Minibinder variants against NADH-quinone oxidoreductase subunit E

The target is bacterial NADH-quinone oxidoreductase subunit E, a component of respiratory complex I.

Target sequence: MFLGQSLETVNPDLTPKVMSRVDEIIEAHKGKPGCLIPVLAKCQEAVGYLPWELQEYIGKGLNIPGSAIFGVVTFYSFFSMAPKGRHTIKVCMGTACYVKGIGEVLNRIQSQFRLEVGGTSEDRRFTLQAVRCLGACGLAPAMVVDSDTHGGVSPDRVMGILERYA

Starting minibinder, 70 residues: GPPYSEHLSERDMQLFADYGYHLVMENPGLSEEEIKELMREYFRDLFGGSEEDFELAYREAKRRYRERQQ

This is the structural model for those sequences.
């Protein structure tokens, strides 16, 4: 448990239960070679993202300056300082999908939800990812939402598909 | 391009390669075998997959690292 006041008062996502898991991760890796990236990855899995206050907490636990952690978090696209959306949209940007117009589908999603690739909508409904191959090239243009594969996606169809994901 | 596991997206493959690179650069005292074992544990823990999936990803990560060192 964080001493003094709970991180939950600063960030409601950092509940005591979540922070107990963060503490376990830190303790299990403390002092081990190359522990920072595994710790960050596991903490991101537990919390959903790596806000600054969590980075600072991890840094104190590992005796690593917050600026070094911030550098790693912002350098690698795997890590996010923004909350993860309730649904994850993966848009295929492979050659087959690109030729068939997935770029306009992507633009439509970004405009409608005010999303950047790698970001999460303000209402935390969608996180948007662009990937090079979904393993569904025969369905191009392809989009995956959570675990659901959608083929033949067009700008006219994409909003109807996404309406199903509250 | 070189084969690697279809288990990993390119985003995840690049993270895995970058992790290997950082292990090597941050831990000059670890042997190649020790580095590989840390990478195997990380791969299994976060991505799952078979030992064959790991070996393909590991080979690709080493190829990327070797090219960066020149």

The site on the target comprises helical residues His29, Ile37, Pro38, Ala41, Lys42, Gln44, Val72 and Phe75, and loop residues Pro33, Gly34, Tyr76, Phe78 and Phe79. The binder faces it with its first two helices. All structures and effects here are computed, not measured. Each variant is compared with the parent sequence, meaning the best design up to that point.

Arg11→His alters a residue in the binder's first helix that rests against target Phe78. The variant is predicted to bind worse. It has no reliable modelled pose, so the cause is uncertain, though histidine may lack the reach or charge of arginine.

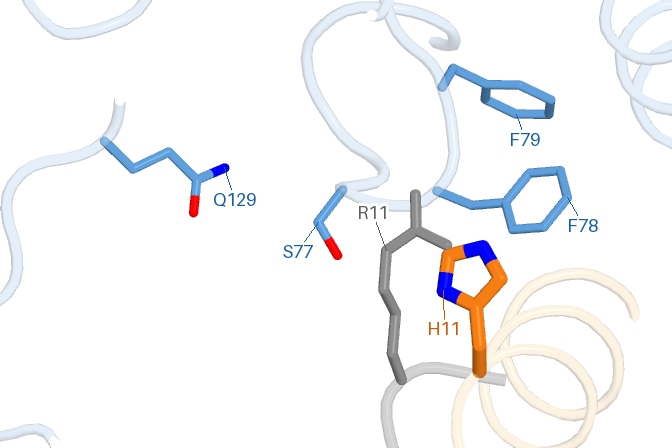
Arg11→His, with the old side chain gray, the new one orange, and target Ser77, Phe78, Phe79 and Gln129 blue. In every panel, a dashed line is a polar contact in that particular model; only those that persist from model to model count as bonds in the text.

His22→Trp enlarges a first-helix residue that touches target Ile37 and Tyr76. Predicted affinity decreases. The binder cannot be placed with confidence, and one possibility is that the indole is too bulky for this space.

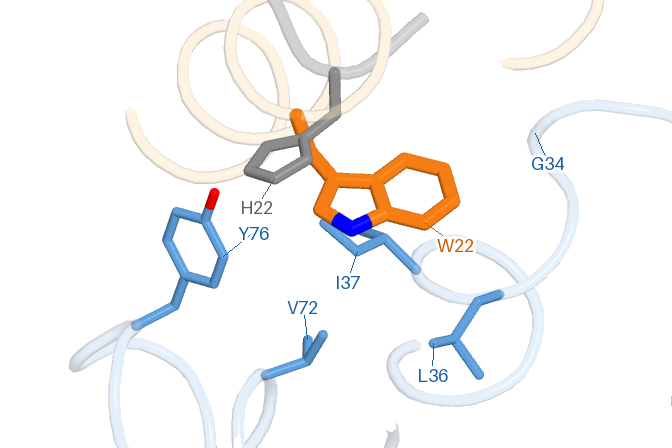
His22→Trp near target Gly34, Leu36, Ile37, Val72 and Tyr76.

Arg11→Met swaps the arginine on target Phe78 for a flexible, uncharged side chain. The edit is computed to be unfavorable. No dependable contacts emerge, but the result suggests that a nonpolar chain alone cannot stand in for arginine.

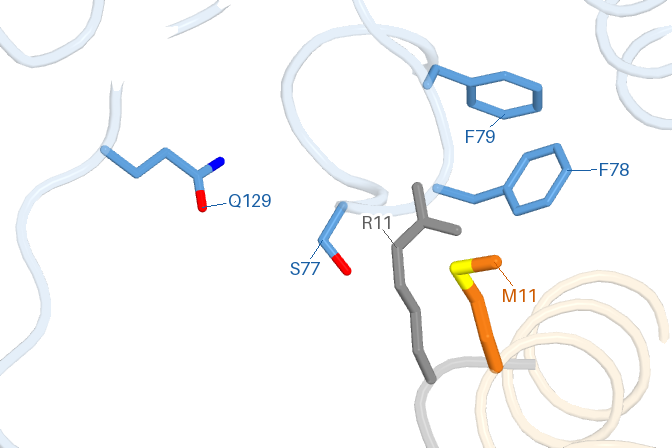
Arg11→Met beside target Ser77, Phe78, Phe79 and Gln129.

Leu23→Ile reshapes a residue late in the first helix that lies against target Gly34. It is predicted to diminish binding. The bound arrangement is uncertain; isoleucine branches closer to the backbone and may fit less well against the surface that glycine leaves exposed.

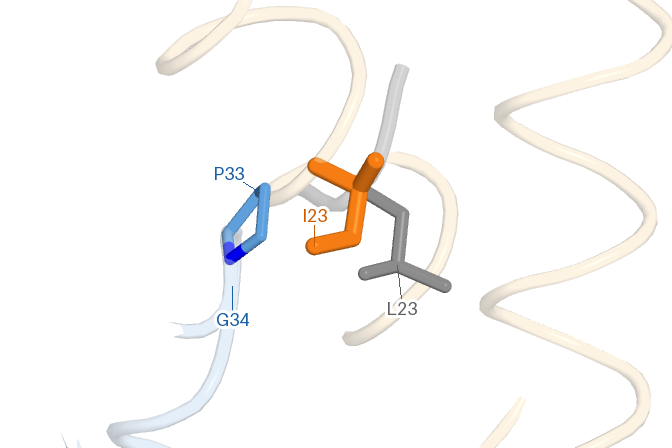
Leu23→Ile with target Pro33 and Gly34.

Asn27→Glu falls in the loop after the binder's first helix, where asparagine only grazes target Pro33 and Gly34. Predicted affinity is much higher. Glutamate forms a hydrogen bond to the backbone of target Gly34, probably because its extra length brings an acceptor within reach of the amide. Glu27 becomes part of the parent sequence.

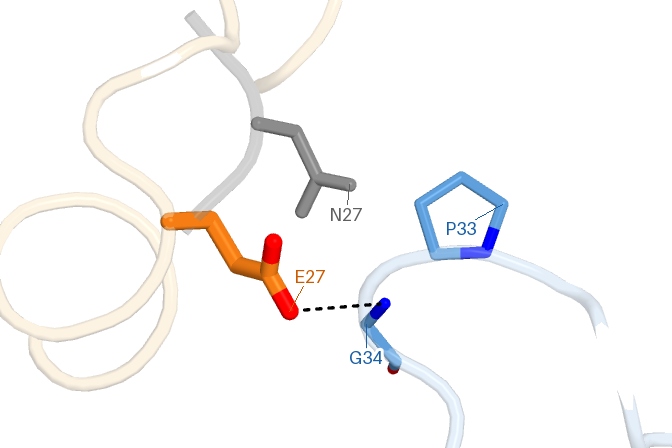
Asn27→Glu with target Pro33 and Gly34.

Asp18→Glu lengthens a first-helix side chain that sits against target Tyr76. This variant is predicted to bind far worse, and it yields no trustworthy pose. Since the charge is unchanged, the likely cause is geometric, with the added methylene displacing the carboxylate.

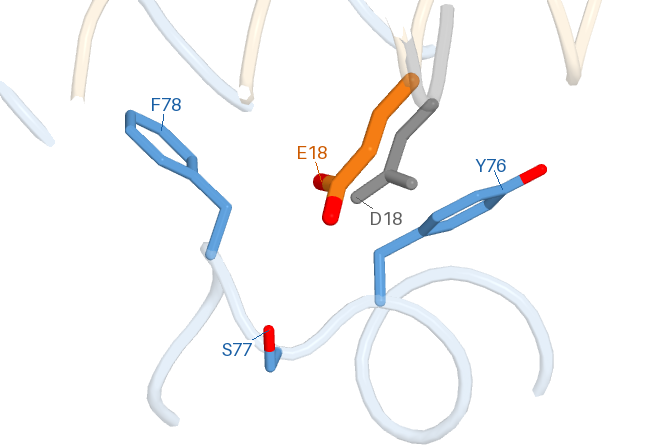
Asp18→Glu near target Tyr76, Ser77 and Phe78.

Asp45→Glu makes the same substitution in the binder's second helix, where aspartate forms a salt bridge with target Lys42. Predicted affinity is essentially unchanged. Glutamate keeps the bridge and also lies against the lysine, whose flexibility presumably accommodates either length. The parent sequence retains Asp45.

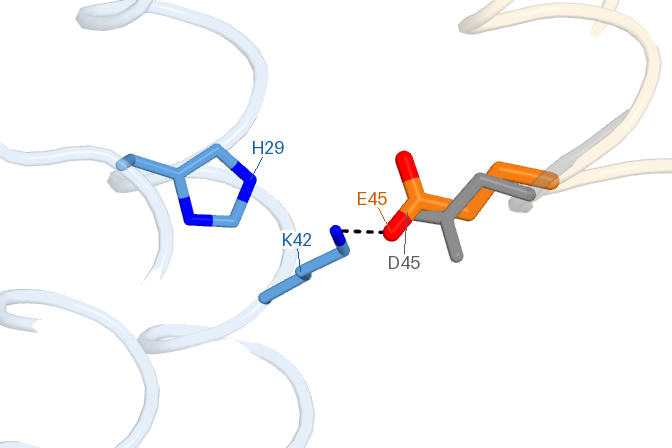
Asp45→Glu with target His29 and Lys42.

Tyr42→Val removes a ring from the binder's second helix that contacts target Pro38. The edit is computed to be strongly unfavorable. The new interface is unresolved, but valine is probably too short to cover the proline, and it is also a poor helix former.

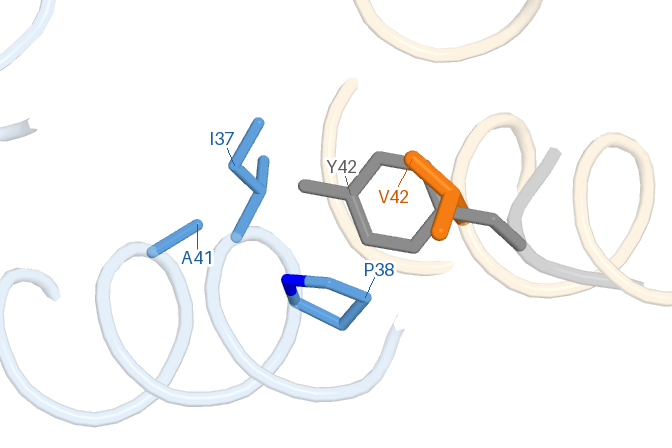
Tyr42→Val facing target Ile37, Pro38 and Ala41.

Tyr42→Phe takes only the hydroxyl from that same ring over target Pro38. Predicted affinity increases. Phenylalanine touches both Ile37 and Pro38 of the target, while a contact between binder Arg68 and target Phe75 disappears. Together with the valine result, this suggests that the nonpolar patch suits a large ring, preferably without a polar tip. Phe42 joins Glu27 in the parent sequence.

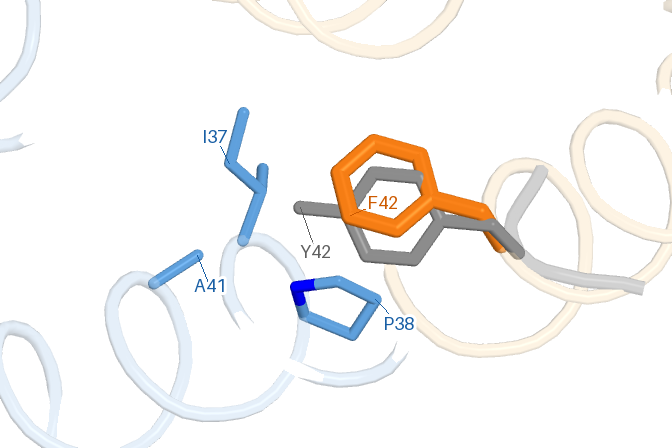
Tyr42→Phe facing target Ile37, Pro38 and Ala41.

Leu15→Phe puts a ring in place of the first-helix leucine that meets target Phe78. Predicted affinity is much lower. The phenylalanine reaches target Ile37, Ala41, Phe78 and Phe79. Binder Arg11 gains a hydrogen bond to the target Phe78 backbone, and binder Glu27 and Leu30 touch target Pro33, but binder Tyr21 and His22 both lose target Tyr76. The larger side chain may shift the binder away from that tyrosine, at a cost the added contacts do not repay.

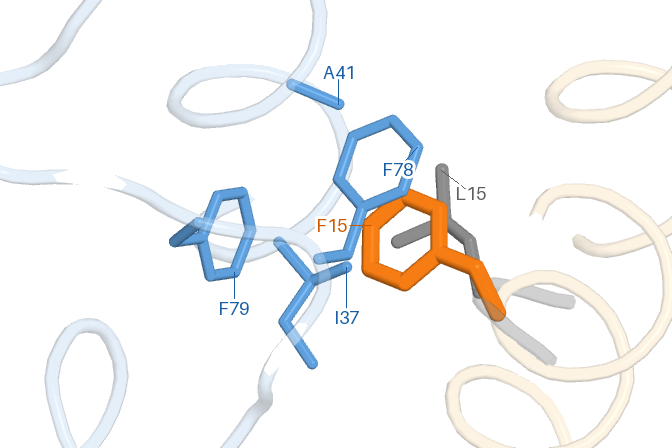
Leu15→Phe among target Ile37, Ala41, Phe78 and Phe79.

Tyr19→Ile replaces a first-helix tyrosine that, in the parent sequence, covers target Ile37 and Pro38 and hydrogen-bonds to the Gly34 backbone. The edit is predicted to diminish binding greatly. Isoleucine keeps both nonpolar contacts but cannot make the hydrogen bond. Binder Glu27 also loses its bond and contact with target Gly34, and binder Phe42 leaves target Ile37. Instead, binder Glu27 and Leu38 touch target Pro33, and binder Glu41 forms a salt bridge with target Lys32. The tyrosine thus appears to hold its neighbors in register around the glycine.

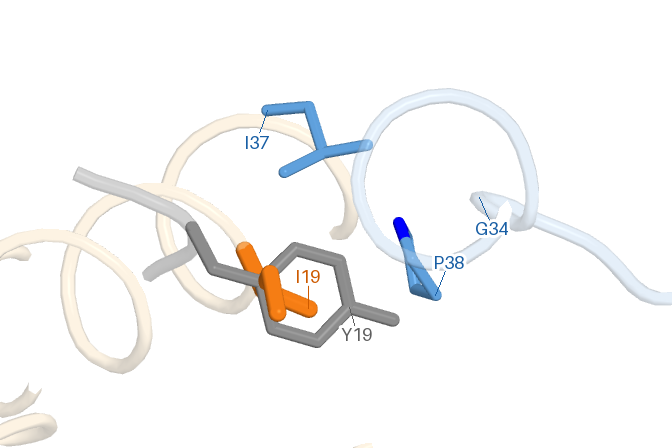
Tyr19→Ile with target Gly34, Ile37 and Pro38.

Asp18→Ala removes the binder carboxylate next to target Tyr76. Predicted affinity decreases sharply. Alanine still touches the tyrosine, binder His22 gains a hydrogen bond to it, and binder Leu15 adds contacts with target Ile37 and Phe79. Meanwhile, binder Tyr21 parts from target Tyr76, and binder Leu23 from target Gly34. These mixed changes offer no clear explanation, although the glutamate and alanine results together suggest a need for a carboxylate at aspartate's length.

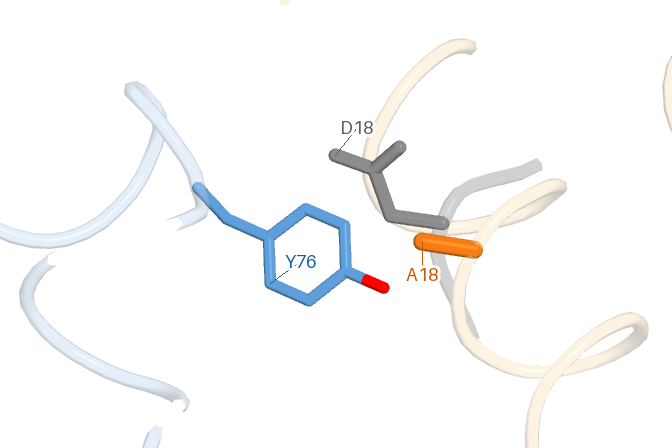
Asp18→Ala beside target Tyr76.

Pro3→Lys adds a charge in the binder's N-terminal loop, where proline has no lasting contact with the target. The variant is predicted to bind about as well as the parent sequence. Lysine finds no steady partner either, which probably explains the result, and the edit is not carried forward.

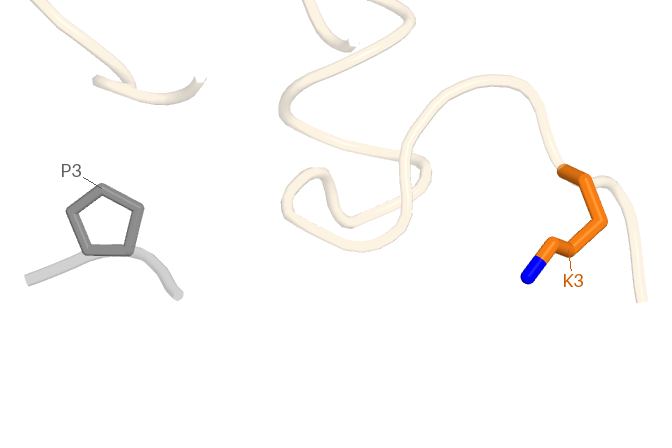
Pro3→Lys, with the old binder laid onto the new pose and no target residue near enough to draw.

Leu23→Glu introduces an acid where the binder's leucine meets target Gly34. It is computed to be highly unfavorable, and the modelled placement is too uncertain to show contacts. Burying a charge may be costly here, and the earlier isoleucine result implies that leucine's shape matters as well as its nonpolar character.

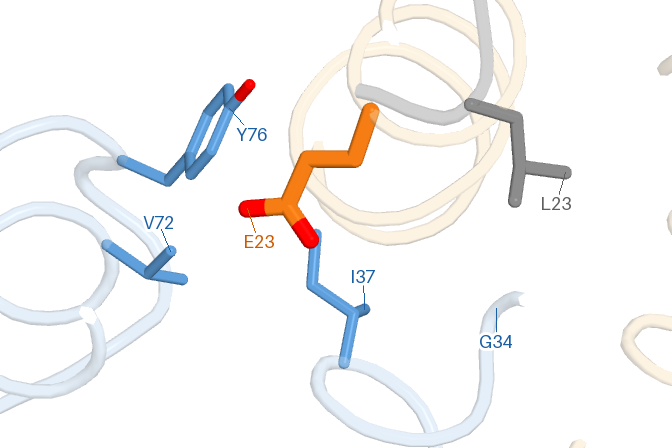
Leu23→Glu, with the variant laid onto the earlier design's pose near target Gly34, Ile37, Val72 and Tyr76.

Pro2→Tyr places an aromatic ring in the binder's N-terminal loop, at a position with no consistent target contact. Predicted affinity stays about level. The tyrosine likewise fails to settle on the target, as expected for a position outside the interface, and Pro2 is retained.

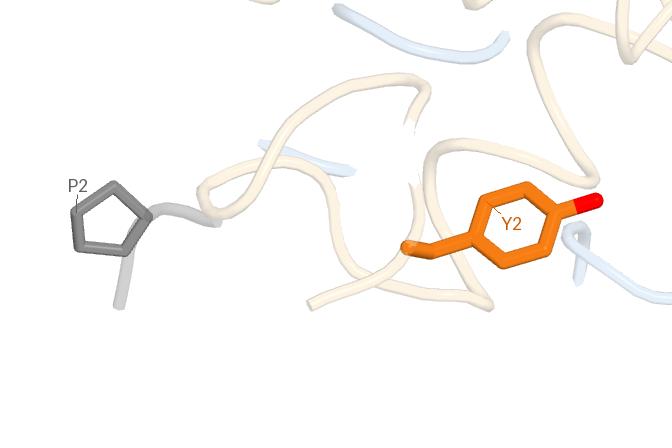
Pro2→Tyr, with the old binder superimposed on the new pose and no target residue within drawing range.

Arg11→Met again replaces the arginine against target Phe78, now in a parent sequence carrying Glu27 and Phe42. The variant is predicted to bind much worse. Methionine keeps the Phe78 contact, binder Leu30 meets target Pro33, and binder Asp45 lies against target Lys42, but binder Tyr21 and His22 come away from target Tyr76. Arginine's reach or charged end may help orient the first helix, which would fit all three variants at this position.

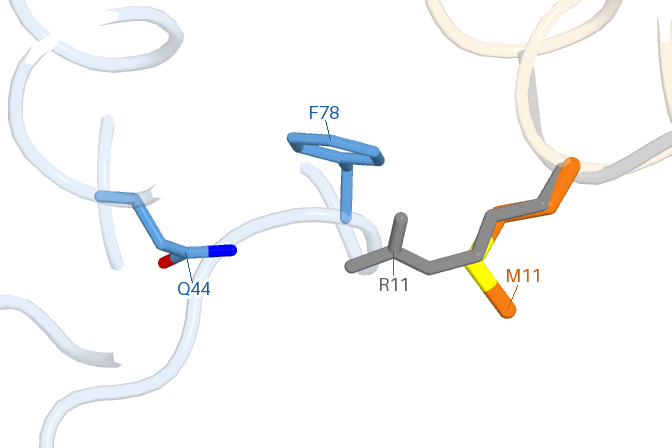
Arg11→Met with target Gln44 and Phe78.

The best design overall carries Asn27→Glu and Tyr42→Phe. Its predicted affinity is much higher than that of the starting design, and its interface is modelled with confidence.

Final sequence: GPPYSEHLSERDMQLFADYGYHLVMEEPGLSEEEIKELMREFFRDLFGGSEEDFELAYREAKRRYRERQQ

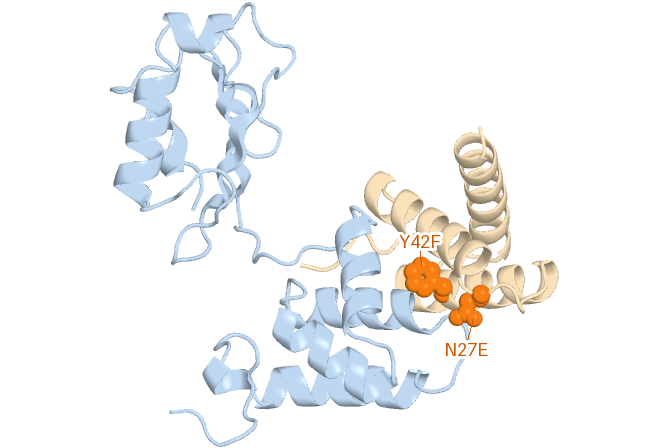
The whole final complex, with the target pale blue, the binder pale orange, and the side chains that differ from the start as orange spheres.

The predictions favor a binder that combines hydrogen bonds to the backbone of target Gly34 with aromatic cover over target Ile37 and Pro38. On the binder, glutamate at 27 supplies one hydrogen bond, tyrosine at 19 supplies another along with a ring, and phenylalanine at 42 adds a wholly nonpolar ring. Leucine is preferred at binder position 23, against the glycine.

Along the rest of the first helix, the predictions favor arginine at 11 and leucine at 15 against target Phe78, and a short acid at 18 and histidine at 22, alongside binder Tyr21, against target Tyr76. Either acid at binder position 45 pairs with target Lys42, which binder Leu46 also touches, while the edits at binder positions 2 and 3 make little predicted difference. The computed results argue against extra bulk at binder positions 15 and 22, beta-branched side chains at 19, 23 and 42, an acid at 23, and replacing Arg11 or Asp18. They also disfavor contacts gained at the expense of those around target Gly34 or Tyr76.